# Fitting a nanobody to a charged helical surface

A surface rich in glutamate, glutamine, lysine and arginine is a difficult place to bind. These side chains are flexible and well hydrated, so a binder must repay the cost of ordering them and displacing their water. Our target, an LpdD-like chaperone-like domain-containing protein from Dehalobacter, presents such a site, built mostly from helices.

Target sequence: MNIDIGQDKLALSYDISIIGHDIVIIVTGGKQHIGSIAVGNCGTVTQYTVEGHRDDALAEPLAQEVSKLFNCICLVSAGFHQDNLAKEEIEIVLQNHRQGIRKVVAYLKENYAKRTDSKTN

Starting nanobody (VHH): QVQLVESGGGMVQPGGSLRLSCAASGFTFDDYSMHWVRRAPGKGPEWVSTILGGSGYPYYADSVKGRFTISRDNAKNTLYLQMNSLKPEDTALYYCAKDNFDENSNEPGMDYWGQGTQVTVSS

A model of the two together, with the target as the first chain:
């Protein structure tokens, strides 16, 4: 499942795979690469950042939120790179990521949580 | 009938601190991200901070990073904003906002706002 948020150079793309009870999400934007990897386990996160681009990182909040909400393992790989961003543009990327988390959670609530909710009910 | 009631505002000198609270009811508080938004006189709304519902992961506007701390107590259905090192430009009416997203909708935004609590920072 692919979800796109934002416009042009500030856009983010989320590729979601459900693997058994677990979830893999690949987040990309601008020049695609792997910049950070986070593994959430029911809200506990372990992460690795390849290049030190980890300030309110894309991978950690998504892995933490998804793994907590769905009581699962959630692997997130995130890489965003765009040269010469102004401060306002960086804030737009972060705003886009917050919207992306919301859309990812909505998708999973319809496709993952509803299956597990009917099982747990 | 979502209800959000902000409190804790007041008048404070530059460099001072205030703690805002938002009492929430009418929805499952834990399921939703919550926001602080402020409106200075003559200006439009400015997003201040967001806290995620599941994890409690916080986000901040660049203008308040390092000075403000958002938190939530899901057992009490209460959102908080600790504001330290206050500056005159922080003067505004502060609103608690519920994220409008529900599990069956892809529509983003903030639909429900309280009446706000006034923060005034002046010498």
């Amino acid at each position: 499942m692919n979800i796109d948020i934002g416009q042009d150079k500030l856009a983010l793309s989320y590729d979601i795979s459900i693997i058994g009870h677990d979830i893999v999400i690949i987040v990309t934007g601008g020049k695609q690469h792997i910049g950070s990897i986070a593994v959430g386990n029911c809200g506990t996160v372990t992460q690795y950042t390849v290049e030190g681009h980890r300030d309110d990182a894309l991978a950690e909040p998504l892995a933490q939120e998804v793994s907590k909400l769905f009581n699962c393992i959630c692997l997130v790989s995130a890489g965003f790179h765009q040269d010469n961003l102004a401060k306002e543009e960086i804030e737009i990327v972060l705003q886009n990521h917050r919207q992306g988390i919301r859309k990812v959670v909505a998708y999973l609530k319809e496709n993952y949580a509803k299956r597990t909710d009917s099982k747990t009910n | 009938q979502v209800q959000l009631v902000e409190s804790g505002g007041g008048m404070v000198q530059p460099g001072g601190s205030l703690r805002l609270s938002c009492a929430a009811s009418g929805f499952t508080f834990d399921d939703y991200s919550m926001h602080w938004v402020r409106r200075a006189p003559g200006k439009g709304p400015e997003w201040v901070s967001t806290i995620l519902g599941g994890s409690g992961y916080p986000y901040y506007a660049d203008s308040v990073k390092g000075r403000f701390t958002i938190s939530r107590d899901n057992a009490k259905n209460t959102l908080y904003l600790q504001m330290n090192s206050l500056k005159p430009e922080d003067t505004a009416l502060y609103y608690c906002a519920k994220d409008n997203f529900d599990e069956n909708s892809n529509e983003p935004g903030m639909d429900y706002w309280g009446q706000g609590t006034q923060v005034t920072v002046s010498s």

Residues are numbered sequentially along each chain, not by an antibody scheme. All structures, and the effect of every edit, are computed rather than measured.

At the start, the nanobody's CDR2 loop lies along target Glu60, Pro61, Gln64 and Glu65, while CDR3 meets Gln99, Arg102 and Ala106. Each design is built on and compared with the current lead, the best design so far.

## 1. Ser55Arg

Ser55Arg, in CDR2, is predicted to impair binding. The serine rests against target Gln64 and hydrogen-bonds to Glu65 through both backbone and side chain. Arginine could in principle pair with that glutamate, but this complex cannot be modelled reliably. A long side chain probably cannot reproduce the hydroxyl's close geometry.

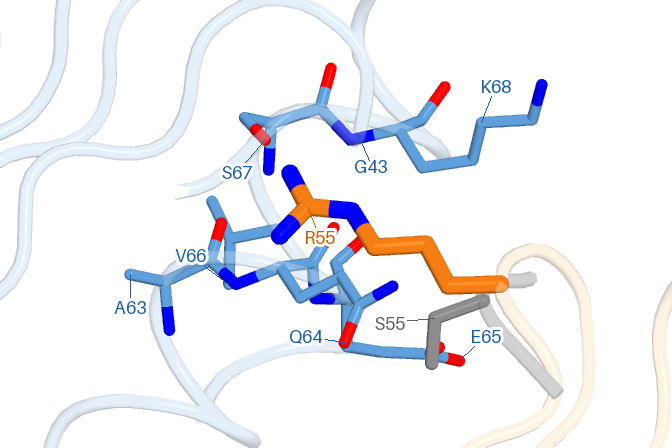
Ser55Arg laid onto the earlier pose, with the old side chain gray, the new one orange, and target residues including Gln64, Glu65 and Lys68 blue. Each close-up shows one of several predicted models, with close polar atoms joined by dashes; the discussion ignores those that don't recur across predictions.

## 2. Tyr57Leu

With Tyr57Leu, also in CDR2, predicted affinity decreases. The tyrosine lies against target Glu60 and Pro61, and aromatic rings generally make good partners for proline. The variant's placement is uncertain, but leucine may lack the flat face and reach this patch needs.

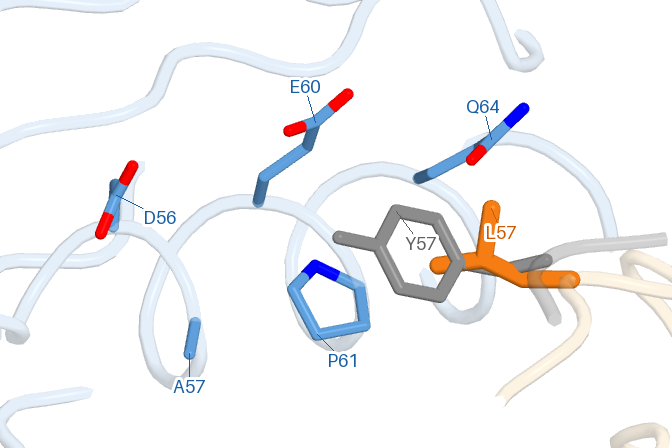
Tyr57Leu beside target Glu60, Pro61 and Gln64.

## 3. Gly53Asn

The calculation disfavors Gly53Asn. This CDR2 glycine only grazes target Glu65, and the variant has no dependable pose, so contacts do not explain the result. Asparagine may crowd the loop or alter its shape.

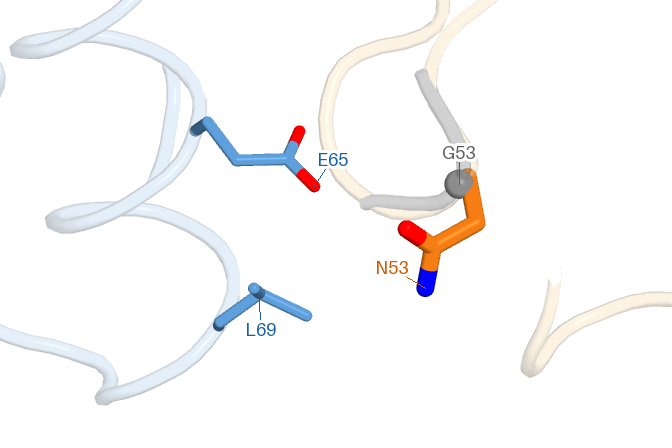
Gly53Asn with target Glu65 and Leu69.

## 4. Leu52Phe

The Leu52Phe design is predicted to bind worse. In the current lead, this CDR2 leucine sits against target Glu65. Phenylalanine is also hydrophobic, but its larger, rigid ring may not fit the same space, and its contacts cannot be assigned with confidence.

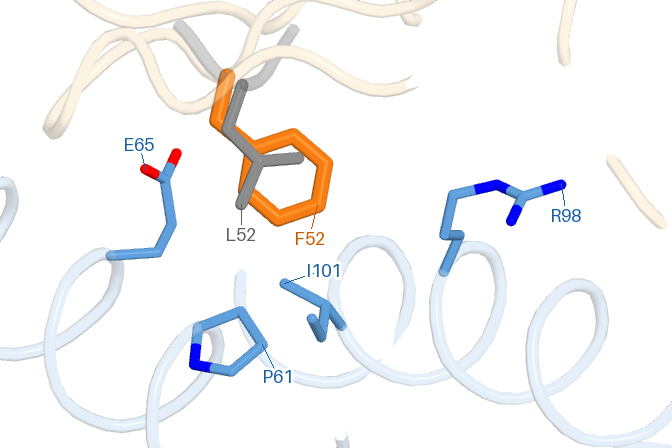
Leu52Phe among target Pro61, Glu65, Arg98 and Ile101.

## 5. Tyr59Ile

Predicted affinity falls with Tyr59Ile. This CDR2 tyrosine spans target Pro61 and Arg98, linking two helical stretches. No trustworthy arrangement emerges for the variant, and a short, branched isoleucine plausibly cannot cover both residues.

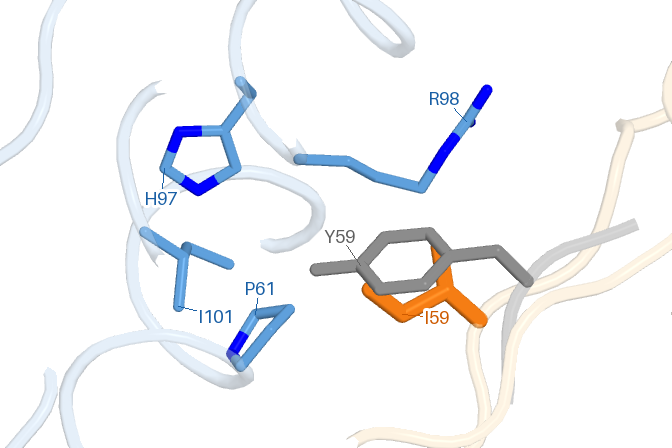
Tyr59Ile near target Pro61, His97, Arg98 and Ile101.

## 6. Ser55Thr

Ser55Thr is disfavored by the calculation. Threonine retains a hydroxyl like the one serine offers target Glu65, yet the binding mode becomes uncertain. Together with the arginine result, this suggests that the position beside target Gln64 has little room even for an extra methyl group.

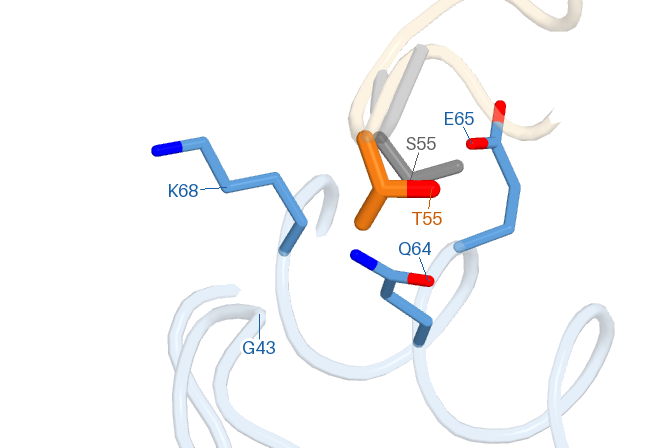
Ser55Thr laid onto the earlier pose, with target Gln64, Glu65 and Lys68.

## 7. Tyr57Asn

Tyr57Asn is predicted to weaken binding, so the starting nanobody remains the current lead. A small amide replaces the ring that covers target Glu60 and Pro61, and no reliable complex results. Since leucine also fares worse here, ring shape probably matters more than polarity alone.

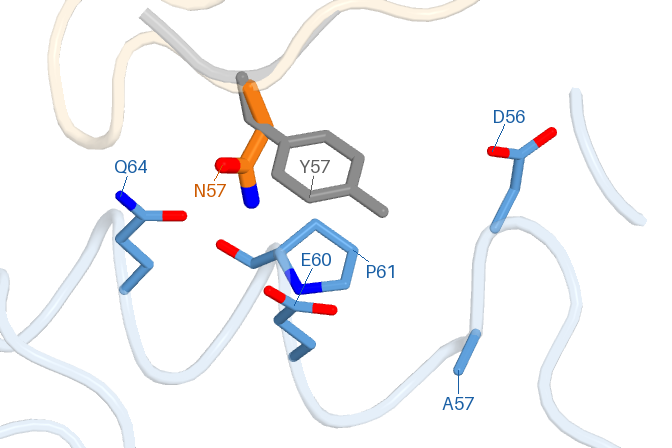
Tyr57Asn superimposed on the earlier pose, near target Glu60, Pro61 and Gln64.

## 8. Gly53Pro

Gly53Pro is predicted to improve binding and is carried forward. Like glycine, proline only brushes target Glu65, but binder Ser55 now fits closely against that glutamate. The benefit may be indirect: unlike asparagine, proline restricts the backbone and could hold CDR2 in a shape suited to the target.

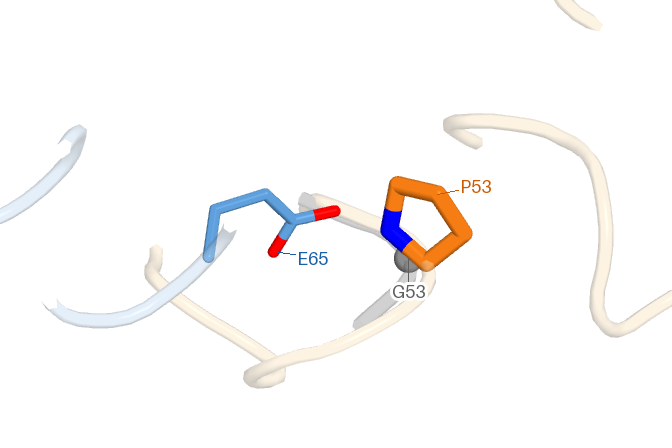
Gly53Pro next to target Glu65.

## 9. Tyr57Arg

With Tyr57Arg, predicted affinity decreases sharply, and the edit is dropped. A positive charge might seem to complement target Glu60, but the nanobody can no longer be placed with confidence. Charge apparently does not compensate for removing the ring from Glu60 and Pro61.

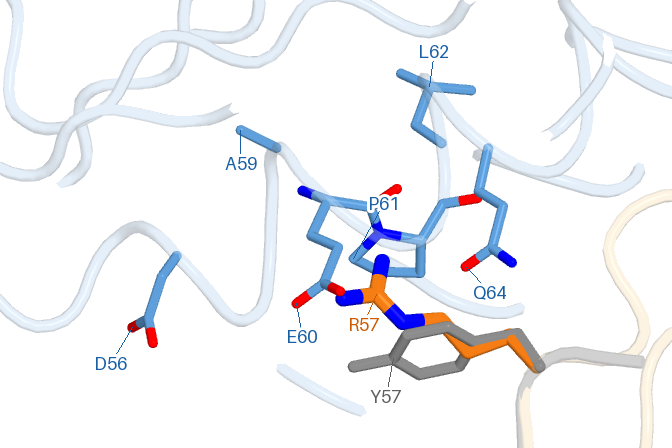
Tyr57Arg laid onto the earlier pose, with target Asp56, Glu60, Pro61 and Gln64.

## 10. Asp99Glu

Asp99Glu, in CDR3, is favored by the calculation and joins the current lead. Both acids lie against target Arg102 and form a salt bridge with it. Glutamate's extra methylene may let the charges meet with less strain. Elsewhere in the loop, binder Pro108 picks up contact with target Gln99.

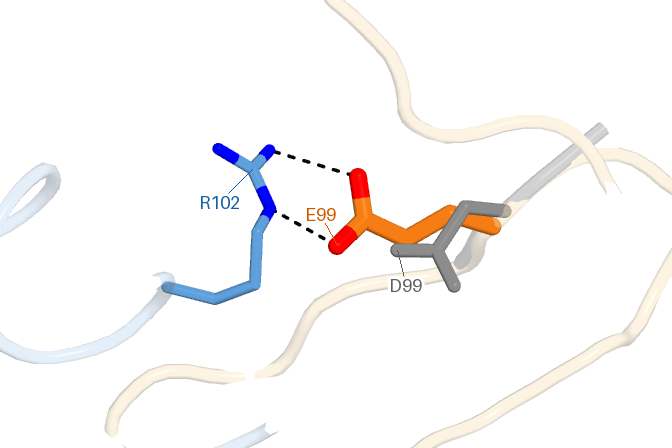
Asp99Glu facing target Arg102.

## 11. Gly54Ala

The Gly54Ala design is predicted to bind far better and becomes the current lead. This CDR2 position keeps its backbone hydrogen bond to target Glu65, while the new methyl group nestles against Lys68 and Leu69. It probably fills a small nonpolar gap beside the leucine and the lysine's hydrocarbon stem. In CDR3, binder Asn106 gains contact with target Ile5, while binder Pro108 leaves target Gln99.

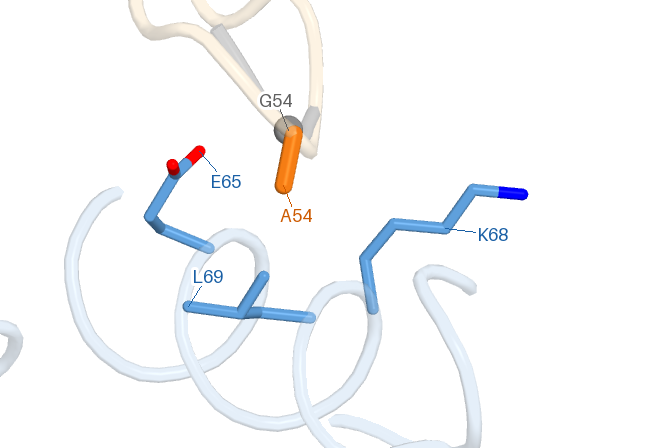
Gly54Ala with target Glu65, Lys68 and Leu69.

## 12. Glu99Tyr

Glu99Tyr is predicted to impair binding severely, so glutamate stays. The edit removes the carboxylate that pairs with target Arg102, and the resulting pose is unreliable. Tyrosine can stack with arginine, but its poor showing suggests that this position needs negative charge, less bulk, or both.

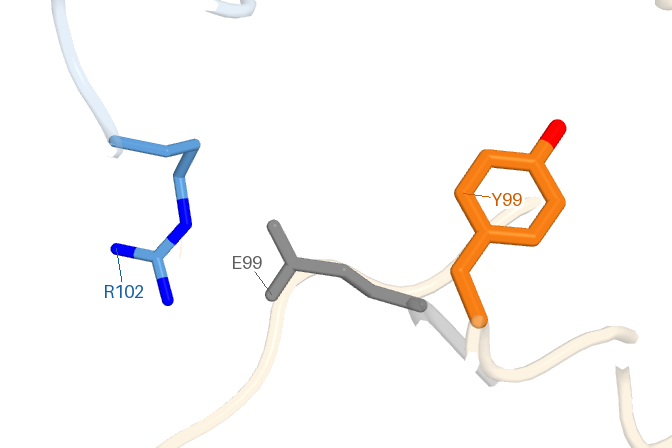
Glu99Tyr superimposed on the earlier pose, beside target Arg102.

## 13. Ala54Gly + Ser55Ala

The calculation strongly disfavors Ala54Gly + Ser55Ala, and neither edit is kept. Binder position 54 loses its contacts with target Lys68 and Leu69. Position 55 now touches Lys68 but gives up its side-chain hydrogen bond to target Glu65.

Both positions keep their backbone bonds to Glu65, and binder Gly56 and Tyr57 add their own, while binder Pro53 loses contact with it. Binder Tyr59 also gains contact with target Pro61. New contacts, then, need not mean a better design. Design 11 suggests that removing the methyl at 54 is costly, but the hydroxyl's share is not isolated.

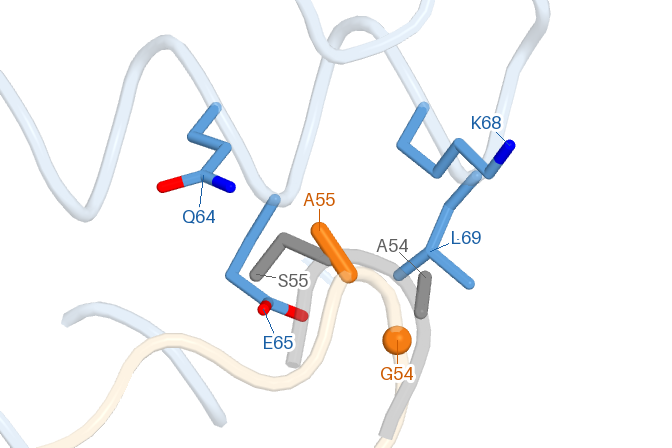
Ala54Gly + Ser55Ala with target Gln64, Glu65, Lys68 and Leu69.

## 14. Asp31Tyr

Asp31Tyr, in CDR1, greatly decreases predicted affinity and is discarded. In the current lead, the aspartate forms a salt bridge with target Lys109, and its backbone hydrogen-bonds to target Arg102. The variant's contacts are uncertain, but tyrosine cannot keep the ion pair, and its bulk may disturb the backbone bond.

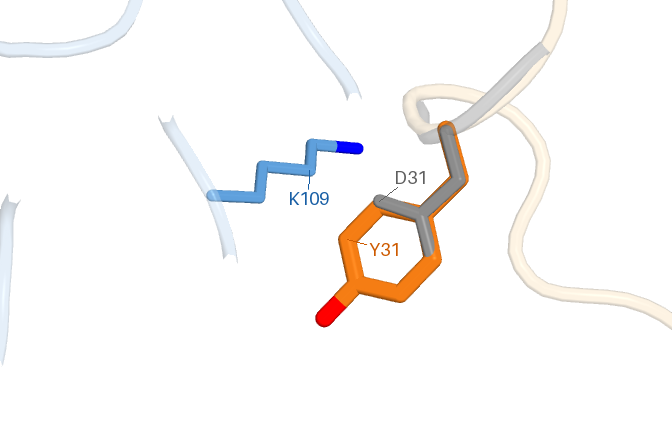
Asp31Tyr laid onto the earlier pose, near target Lys109.

## 15. Glu107Tyr

Glu107Tyr leaves predicted affinity essentially unchanged and is not adopted. This CDR3 glutamate hardly reaches target Gln99, and tyrosine only skims Asn96 and Gln99. Binder Pro108 regains contact with Gln99 without evident benefit. Position 107 seems to lie at the rim, where side-chain identity matters less.

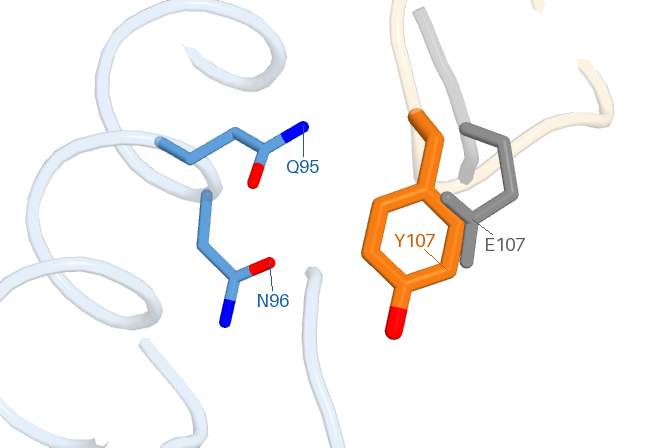
Glu107Tyr near target Gln95 and Asn96.

## 16. Glu103Pro + Asn106Asp

Predicted affinity increases with Glu103Pro + Asn106Asp, and both CDR3 edits are kept. At binder position 103, a backbone hydrogen bond to target Lys103 gives way to a glancing contact. Binder position 106 stays against target Ile5, exchanges its hydrogen bond to Lys103 for a salt bridge, and adds a hydrogen bond to the backbone of target Gly6. Binder Tyr59 gains contact with target Pro61.

The new ion pair may help, and proline may stiffen the loop, but neither edit is tested alone, so neither can take the credit.

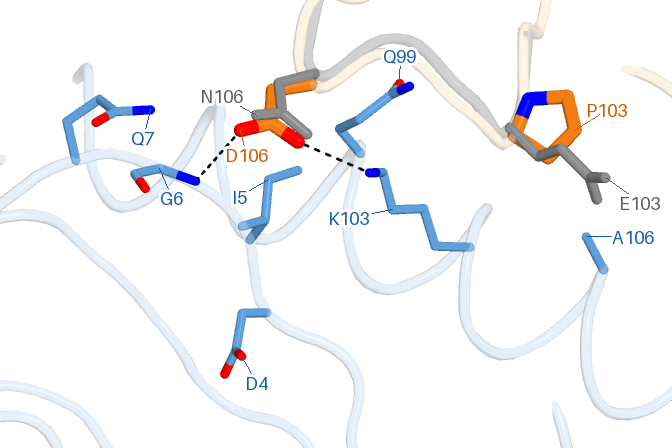
Glu103Pro + Asn106Asp with target residues including Ile5, Gly6 and Lys103.

## What this target wants from a binder

Design 16 is the best overall and is predicted to bind far better than the start. It carries Gly53Pro + Gly54Ala + Asp99Glu + Glu103Pro + Asn106Asp, and its interface is modelled with confidence.

Final sequence: QVQLVESGGGMVQPGGSLRLSCAASGFTFDDYSMHWVRRAPGKGPEWVSTILPASGYPYYADSVKGRFTISRDNAKNTLYLQMNSLKPEDTALYYCAKENFDPNSDEPGMDYWGQGTQVTVSS

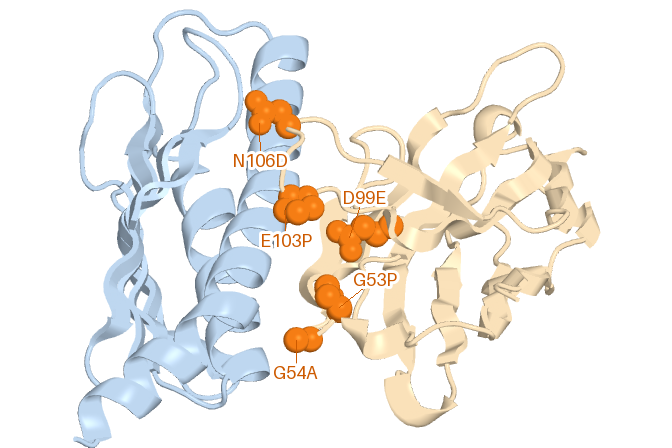
The final complex, with the target pale blue, the binder pale orange, and side chains that differ from the start as orange spheres.

Around target Glu65, the predictions favor a compact CDR2: leucine at 52, proline at 53, alanine at 54 to meet target Lys68 and Leu69, and serine at 55 to bond with the glutamate. They also favor tyrosines at binder positions 57 and 59, covering target Glu60, Pro61 and Arg98.

Opposite the target's basic residues, they favor acids. Binder Glu99 pairs with target Arg102, and Asp31 holds the same arginine through its backbone. Binder Asp106 pairs with target Lys103, though it is supported only in combination with binder Pro103. The binder's Trp47 and Phe101 add aromatic contacts, but no edit tests them.

The calculation disfavors enlarging binder positions 52 or 55, placing asparagine at 53, returning 54 to glycine, removing either ring at 57 or 59, and replacing the acids at 31 or 99 with tyrosine. On this surface, the predicted gains come from modest adjustments in size, charge and backbone freedom around contacts already in place.